A binder to this site on the molybdopterin synthase sulfur carrier subunit from Alphaproteobacteria faces a mixed chemical problem. It must cover exposed aromatic side chains on a sheet, accommodate the charged residues around them, and engage a C-terminal tail that offers mostly small side chains and bare backbone.

Target sequence: MKLLYFAWVREKIGQTEENLPLPEGVSTVGGLISWLRARSPGHAAAFADPRLIRCAIGQEFAGLDTPLAGAAEVAFFPPVTGG

Starting nanobody (VHH): QVQLVESGGGLVQAGGSLRLSCAASGLTDDDYVIAWFRRAPGKEREFVAAIMLRIGFKYYADSVKGRFTISRDHAKNTVSLQMNSLRPEDTAVYYCAAIDDDGFDGMDDDDGYDYWGQGTRVTVSA

The two are predicted to dock like this:
Amino acid sequence: MKLLYFAWVREKIGQTEENLPLPEGVSTVGGLISWLRARSPGHAAAFADPRLIRCAIGQEFAGLDTPLAGAAEVAFFPPVTGG
Amino acid sequence: QVQLVESGGGLVQAGGSLRLSCAASGLTDDDYVIAWFRRAPGKEREFVAAIMLRIGFKYYADSVKGRFTISRDHAKNTVSLQMNSLRPEDTAVYYCAAIDDDGFDGMDDDDGYDYWGQGTRVTVSA
Repeated sequence: MKLLYFAWVREKIGQTEENLPLPEGVSTVGGLISWLRARSPGHAAAFADPRLIRCAIGQEFAGLDTPLAGAAEVAFFPPVTGG
Repeated sequence: QVQLVESGGGLVQAGGSLRLSCAASGLTDDDYVIAWFRRAPGKEREFVAAIMLRIGFKYYADSVKGRFTISRDHAKNTVSLQMNSLRPEDTAVYYCAAIDDDGFDGMDDDDGYDYWGQGTRVTVSA
């Protein structure tokens, strides 16, 4: 599974992407975010407030309850409206 | 160097359709957000639609949602805007813009885009 990071999410994590297998016990976008928060200080900072994170699977917005099964790519980026 | 050239503008009657193209050269990879903006006479430039090339994610202004479709056609260096059910208020100069997808802060903020085309004029008659 490929994880893709954009804009300030990428900046905080320090990577444009990661390739990793689906972690054990993780089945939804929300579960993946929780697992990623523990991965590094950058991940913790990027995912500190889920209201500031948007996720896409298959070119569509994905909510926290969206299943990860069959996803080849999961993207994380800031809100699409600027501040 | 990234260069953007718009084409496909013209005069069309209300209710009609038009397809704009943005030819993008100098892209070394898919790490870009490509967007369409428009400027109506006497108004500020406003966001129309964007596509994140790396993942194909698309986003639309509320005023065009359901009527316009942004797409990347089979030529990787071209982004299109299909405009259906056109209205006189869609009359504007339409601009293609690009930014690296590691530096954007909101897809709808024209101040964030580094590369701009010259624009193509669309006139929708009553």

Every structure and outcome described here is computed, not measured. Residues are numbered sequentially along each chain, not by an antibody scheme. Each trial mutates the incumbent, the best binder design so far.

Trial 1 combines Y59F in CDR2 with G106F in CDR3. The tyrosine rests on target V80, while the glycine grazes the tail from P79 to G82. The pair is predicted to be deleterious. No reliable pose emerges, so the lost hydroxyl and the added bulk cannot be weighed separately.

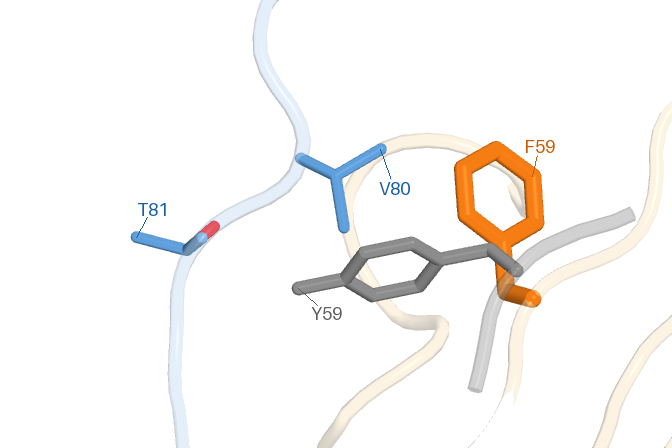
Y59F near target V80 and T81, with the old side chain gray, the new one orange and target residues blue. Dashes in these pictures mark polar contacts in a single prediction; the text follows the consensus of the predictions, so the two can differ.

Trial 2 makes F104L, replacing a CDR3 ring that lies against target F6, A7 and P78. The mutation is predicted to be neutral and is not kept. Leucine only brushes A7 and P78, and binder R54 and D101 lose their hydrogen bonds to the target backbone. The contacts do not explain why these losses are tolerated.

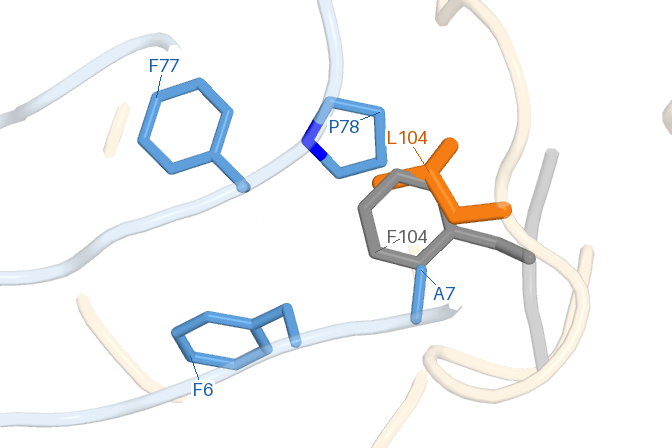
F104L beside target F6, A7, F77 and P78.

Trial 3 pairs I55V with F57Y in CDR2. The isoleucine contacts target F6, and the phenylalanine spans target A56, Q59, E60, F61 and F77. The modelled interface deteriorates. Without a dependable pose, neither the smaller valine nor the extra hydroxyl can be singled out.

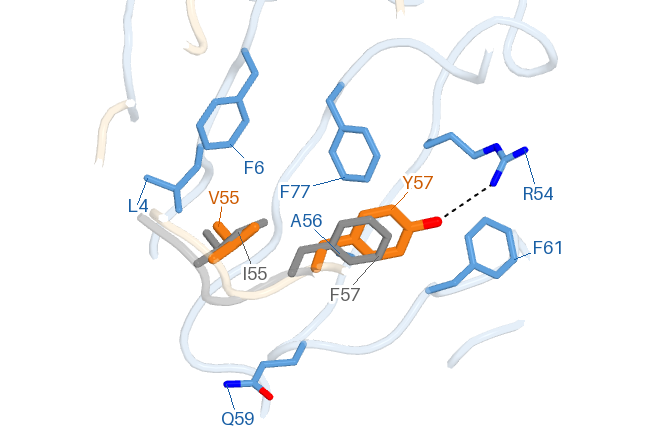
I55V and F57Y near target F6, A56, Q59, F61 and F77.

Trial 4 makes F57L alone, removing the ring from that same patch. The modelled interface improves, and this design becomes the incumbent. Leucine keeps all of the patch but Q59, and binder Y59 gains target T81, although the binder's M52 leaves target F77, its F104 leaves F6, and its R54 loses the bond to Y5. A smaller, nonplanar hydrophobic group may simply fit here more comfortably.

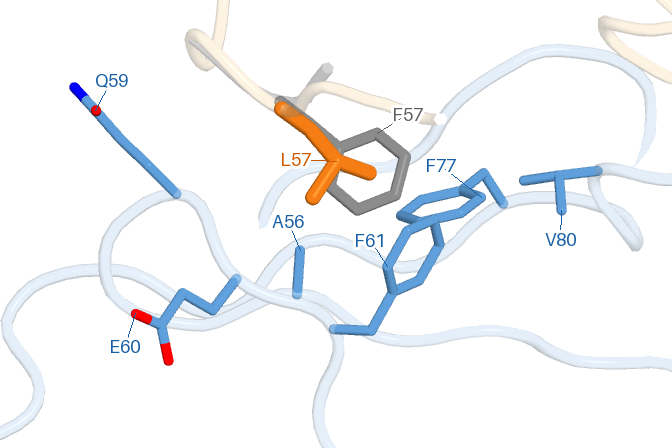
F57L among target A56, Q59, E60, F61 and F77.

Trial 5 introduces V33I and I55N. V33, in CDR1, has no consistent target contact, while I55 now sits against target F6 and A75. Together they are predicted to be beneficial, and both are carried forward. I33 still makes no steady contact, and N55 only skims the sheet. Elsewhere, binder D31 takes over from D102 in a salt bridge to target R10, while binder M52 and R54 recover target F77 and Y5. The gain may therefore come indirectly, through the seating of the loops.

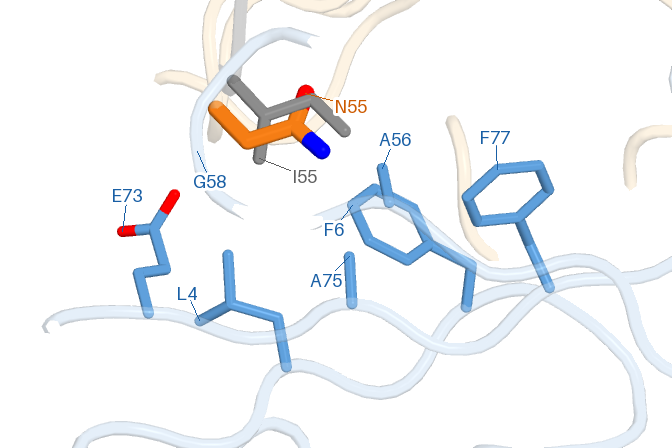
I55N near target L4, F6, A56, E73 and A75.

Trial 6 combines N55I, D102S and M107L. N55 lightly touches the sheet, D102 leans on target R10, and M107 lies against target V80, sharing a backbone hydrogen bond with it. The modelled interface improves, and all three mutations enter the incumbent. I55 again covers target F6 and A75, while S102 and L107 preserve their predecessors' contacts. Restored hydrophobic packing is a plausible reason, but no mutation is isolated.

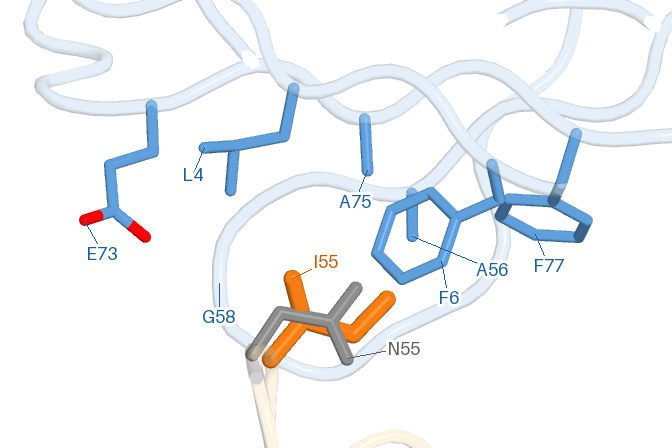
N55I near target L4, F6, A75 and F77.

Trial 7 makes R54S, Y59M and L107Y. The binder's R54 rests on target F6 and hydrogen-bonds to the Y5 backbone and to both backbone and side chain of T16, despite the like charge of target R10 nearby. Y59 contacts target F61, V80 and T81, and L107 holds V80. This set is predicted to be strongly deleterious. The pose is uncertain, perhaps because three points of attachment change at once.

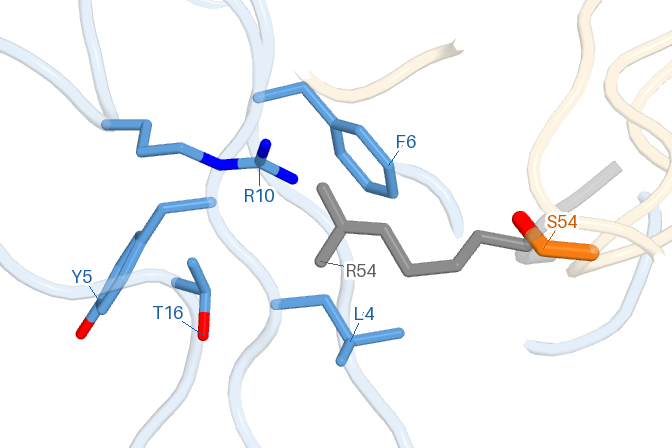
R54S beside target Y5, F6, R10 and T16.

Trial 8 tries R54K with L107M, altering the arginine bonded to target Y5 and T16 and the leucine on target V80. The predicted effect is deleterious. M107 retains the V80 contacts, but K54 keeps only the packing on target F6, and binder M52 loses target F77. Lysine's single amine probably cannot replace the several hydrogen bonds of a guanidinium group.

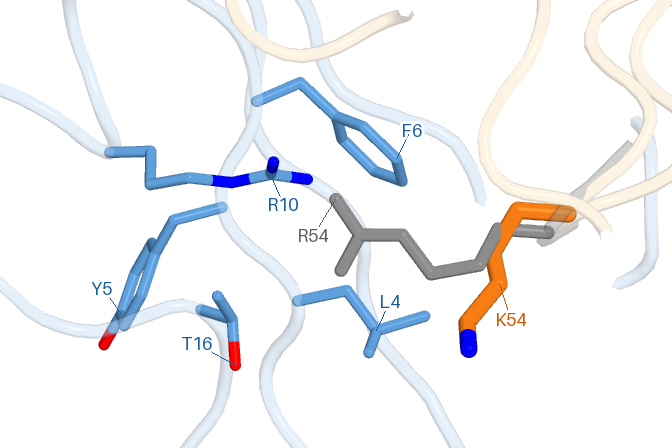
R54K beside target Y5, F6, R10 and T16.

Trial 9 brings together G56S, F104I and G112A. G56 grazes target Q59, F104 covers target F6, A7 and P78, and G112 makes no regular contact. The modelled interface deteriorates sharply, and the pose shifts. S56 meets Q59 and I104 moves to target F77, while binder R54 leaves Y5 and F6 for a salt bridge with target E17, close to the positive K2. Losing the ring may unseat the binder, though either glycine replacement could contribute.

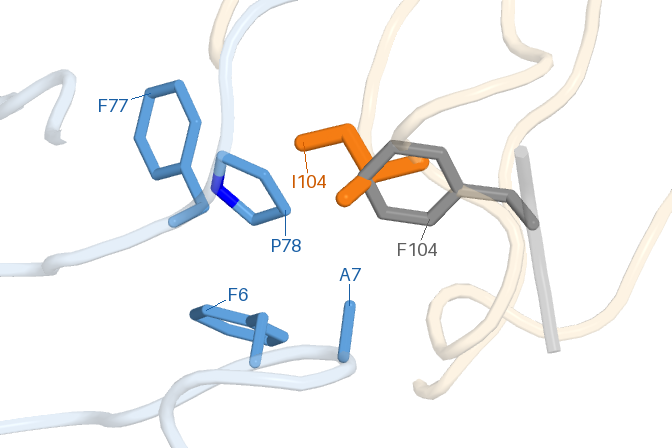
F104I near target F6, A7, F77 and P78, with the old binder laid onto the new pose.

Trial 10 couples R54K to D105E. The arginine bonds to target Y5 and T16, whereas the aspartate just reaches target G82. The combination is predicted to be deleterious. K54 lacks the hydrogen bonds, binder M52 loses target F77, and E105 merely brushes the tail. The resemblance to trial 8 points toward the lysine.

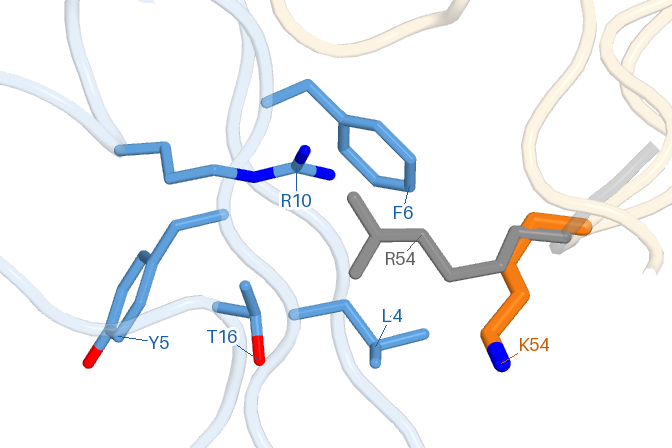
R54K with target L4, Y5, F6, R10 and T16.

Trial 11 makes F104I alone, at the ring that covers target F6, A7 and P78. The mutation is predicted to be strongly deleterious. Isoleucine settles on target F77, P78 and V80, and three binder contacts disappear: M52 with F77, R54 with the Y5 backbone, and D101 with the A7 backbone. Since leucine is tolerated in trial 2, branching next to the backbone may matter more than lost aromaticity, although the two trials start from different designs.

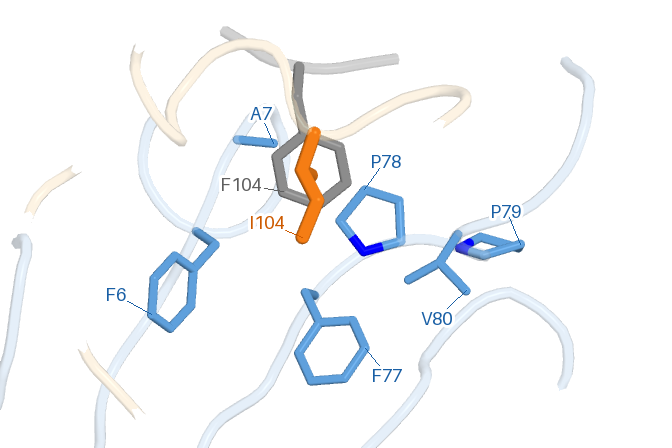
F104I among target F6, A7, F77, P78 and V80.

Trial 12 joins F104I with D105E, changing the ring on target F6, A7 and P78 and its neighbor near target G82. The modelled interface deteriorates markedly. I104 scarcely reaches A7 and P78, and E105 has no stable partner. Binder R54 loses the target T16 backbone, and S102 leaves target R10. The longer acid apparently cannot compensate for the isoleucine.

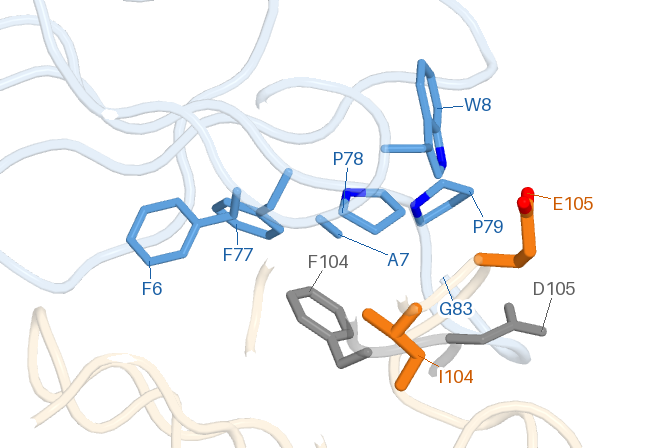
F104I and D105E near target F6, A7, W8 and P78.

Trial 13 changes three consecutive residues with F104I, D105E and G106T. Of the originals, only F104 packs firmly, while the others skim the target's tail. The predicted result is strongly deleterious. I104 contacts target F77 and P78, E105 hydrogen-bonds to target W8 and T81, and T106 finds no steady contact. Binder R54 trades its bonds to the Y5 and T16 backbone for target E17. The new polar contacts seem a poor exchange for the original arrangement.

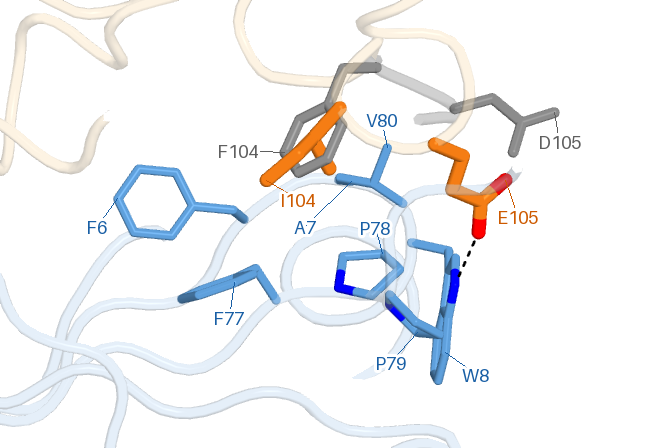
F104I and D105E near target F6, W8, F77, P78 and V80.

Trial 14 makes D108I, replacing a CDR3 aspartate that hydrogen-bonds to the backbone of target G82. The modelled interface deteriorates. Isoleucine lies against target T81, but the G82 bond is gone and binder Y59 loses T81. This end of the tail appears to be better served by a polar partner than by added hydrophobic surface.

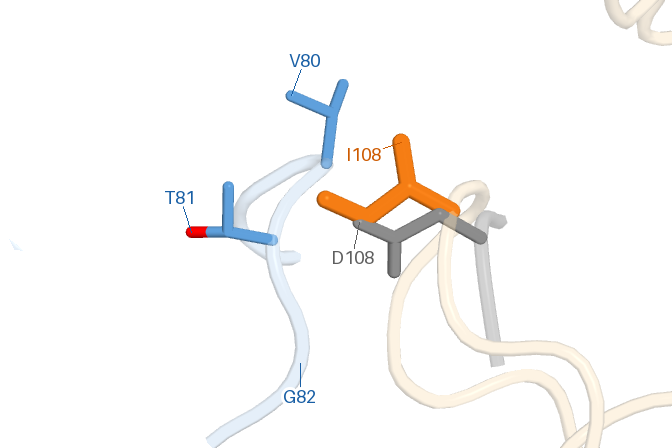
D108I beside target V80, T81 and G82.

Trial 15 combines R54K, F104I and D105E. The arginine and phenylalanine both touch target F6, and the aspartate lies near target G82. The set is predicted to be strongly deleterious. K54 only grazes target L4, I104 moves to F77 and V80, and E105 meets P78. Binder G106 gains a backbone bond to target V80, but I55 loses F6 and D101 loses its bond to A7. Extra contact at the tail seemingly cannot offset the losses around F6.

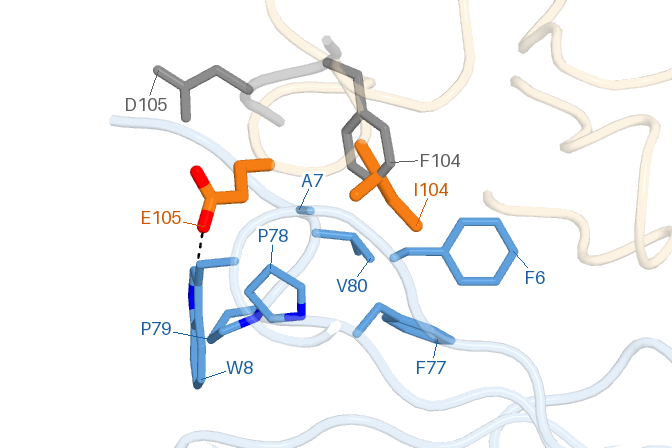
F104I and D105E near target F6, F77, P78 and V80, with the old binder laid onto the new pose.

Trial 16 makes R54K alone, at the arginine that touches target F6 and bonds to Y5 and T16. The modelled interface deteriorates. Lysine stays on F6 without those bonds, while binder M52 and S102 lose target F77 and R10. Because the charge is unchanged, arginine's shape and hydrogen bonding are the likely source of its advantage.

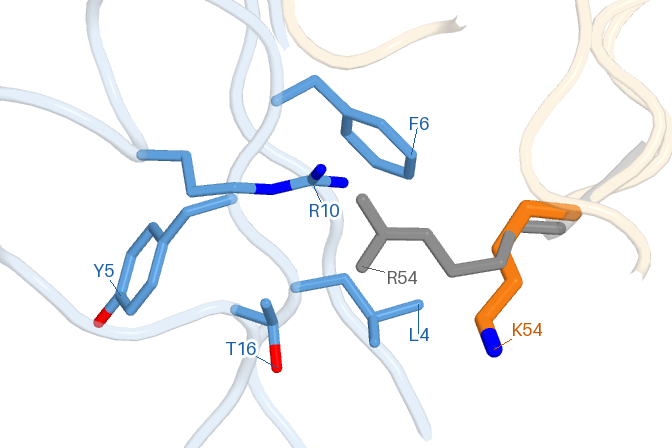
R54K near target L4, Y5, F6, R10 and T16.

Trial 17 pairs G56S with D105E, at residues that lightly touch target Q59 and G82 respectively. The pair is predicted to be neutral, and the incumbent stands. S56 rests against Q59, while E105 makes only glancing contact with the tail. Both positions appear peripheral, which suggests that D105E is not the main liability in the earlier combinations.

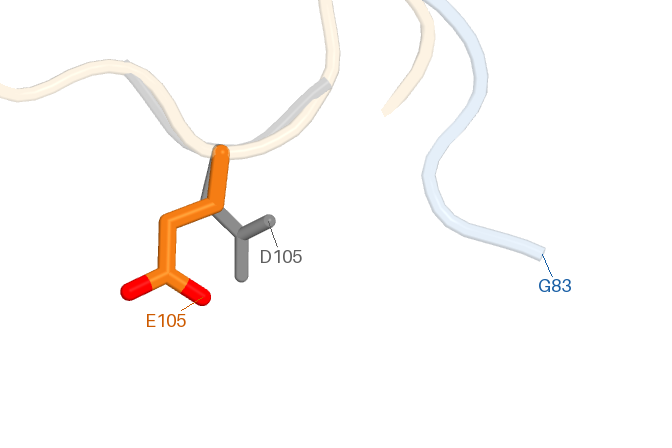
D105E near target G83.

Trial 18 makes G56S alone, at the glycine beside target Q59. The modelled interface is essentially unchanged in quality, so the mutation is not kept. Serine again packs against Q59, a contact that seems to add little.

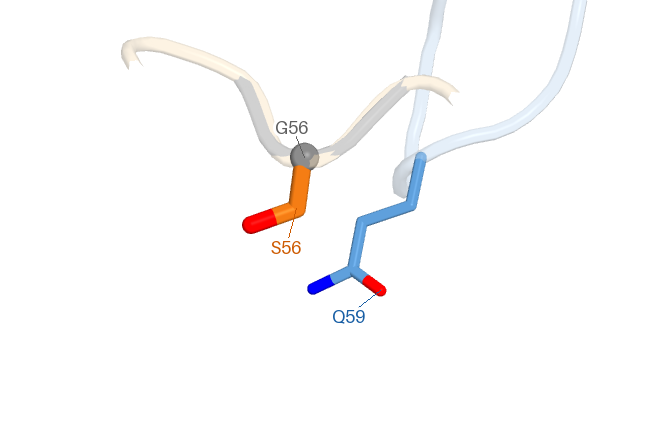
G56S beside target Q59.

The best design is the incumbent from trial 6, which carries V33I, F57L, D102S and M107L. Its modelled interface is much improved over the start and is predicted with confidence.

Final sequence: QVQLVESGGGLVQAGGSLRLSCAASGLTDDDYIIAWFRRAPGKEREFVAAIMLRIGLKYYADSVKGRFTISRDHAKNTVSLQMNSLRPEDTAVYYCAAIDDSGFDGLDDDDGYDYWGQGTRVTVSA

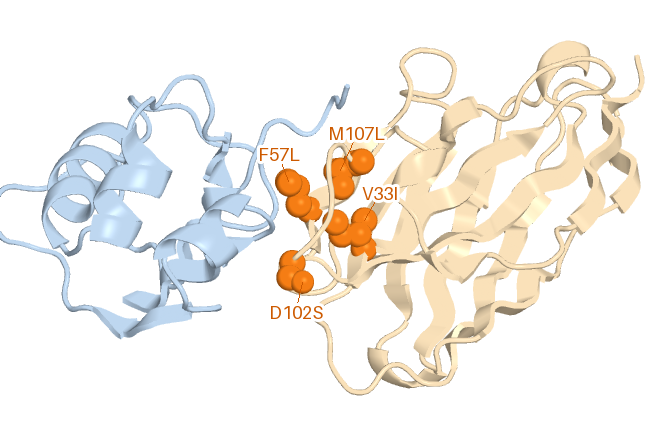
The final complex, with the target pale blue, the binder pale orange and side chains that differ from the start as orange spheres.

The predictions favor a binder that covers target F6 and its neighbors with hydrophobic side chains and secures them with hydrogen bonds to exposed backbone. In CDR2, M52 and I55 cover F6, leucine outperforms phenylalanine at 57 against target F61 and F77, and arginine at 54 reaches target Y5 and T16. In CDR3, F104 spans target F6, A7 and P78, and D101 bonds to the A7 backbone while joining binder D31 in salt bridges to target R10. Along the tail, the favored arrangement is binder Y59, leucine or methionine at 107 with its backbone bond to target V80, and aspartate at 108 for target G82.

The predictions argue most strongly against isoleucine at binder position 104, and also against lysine at 54 and isoleucine at 108. The aromatic substitutions F57Y, Y59F, G106F and L107Y fare poorly, but are seen only in combinations. New contacts at the rim are not expected to repay the loss of those around target F6.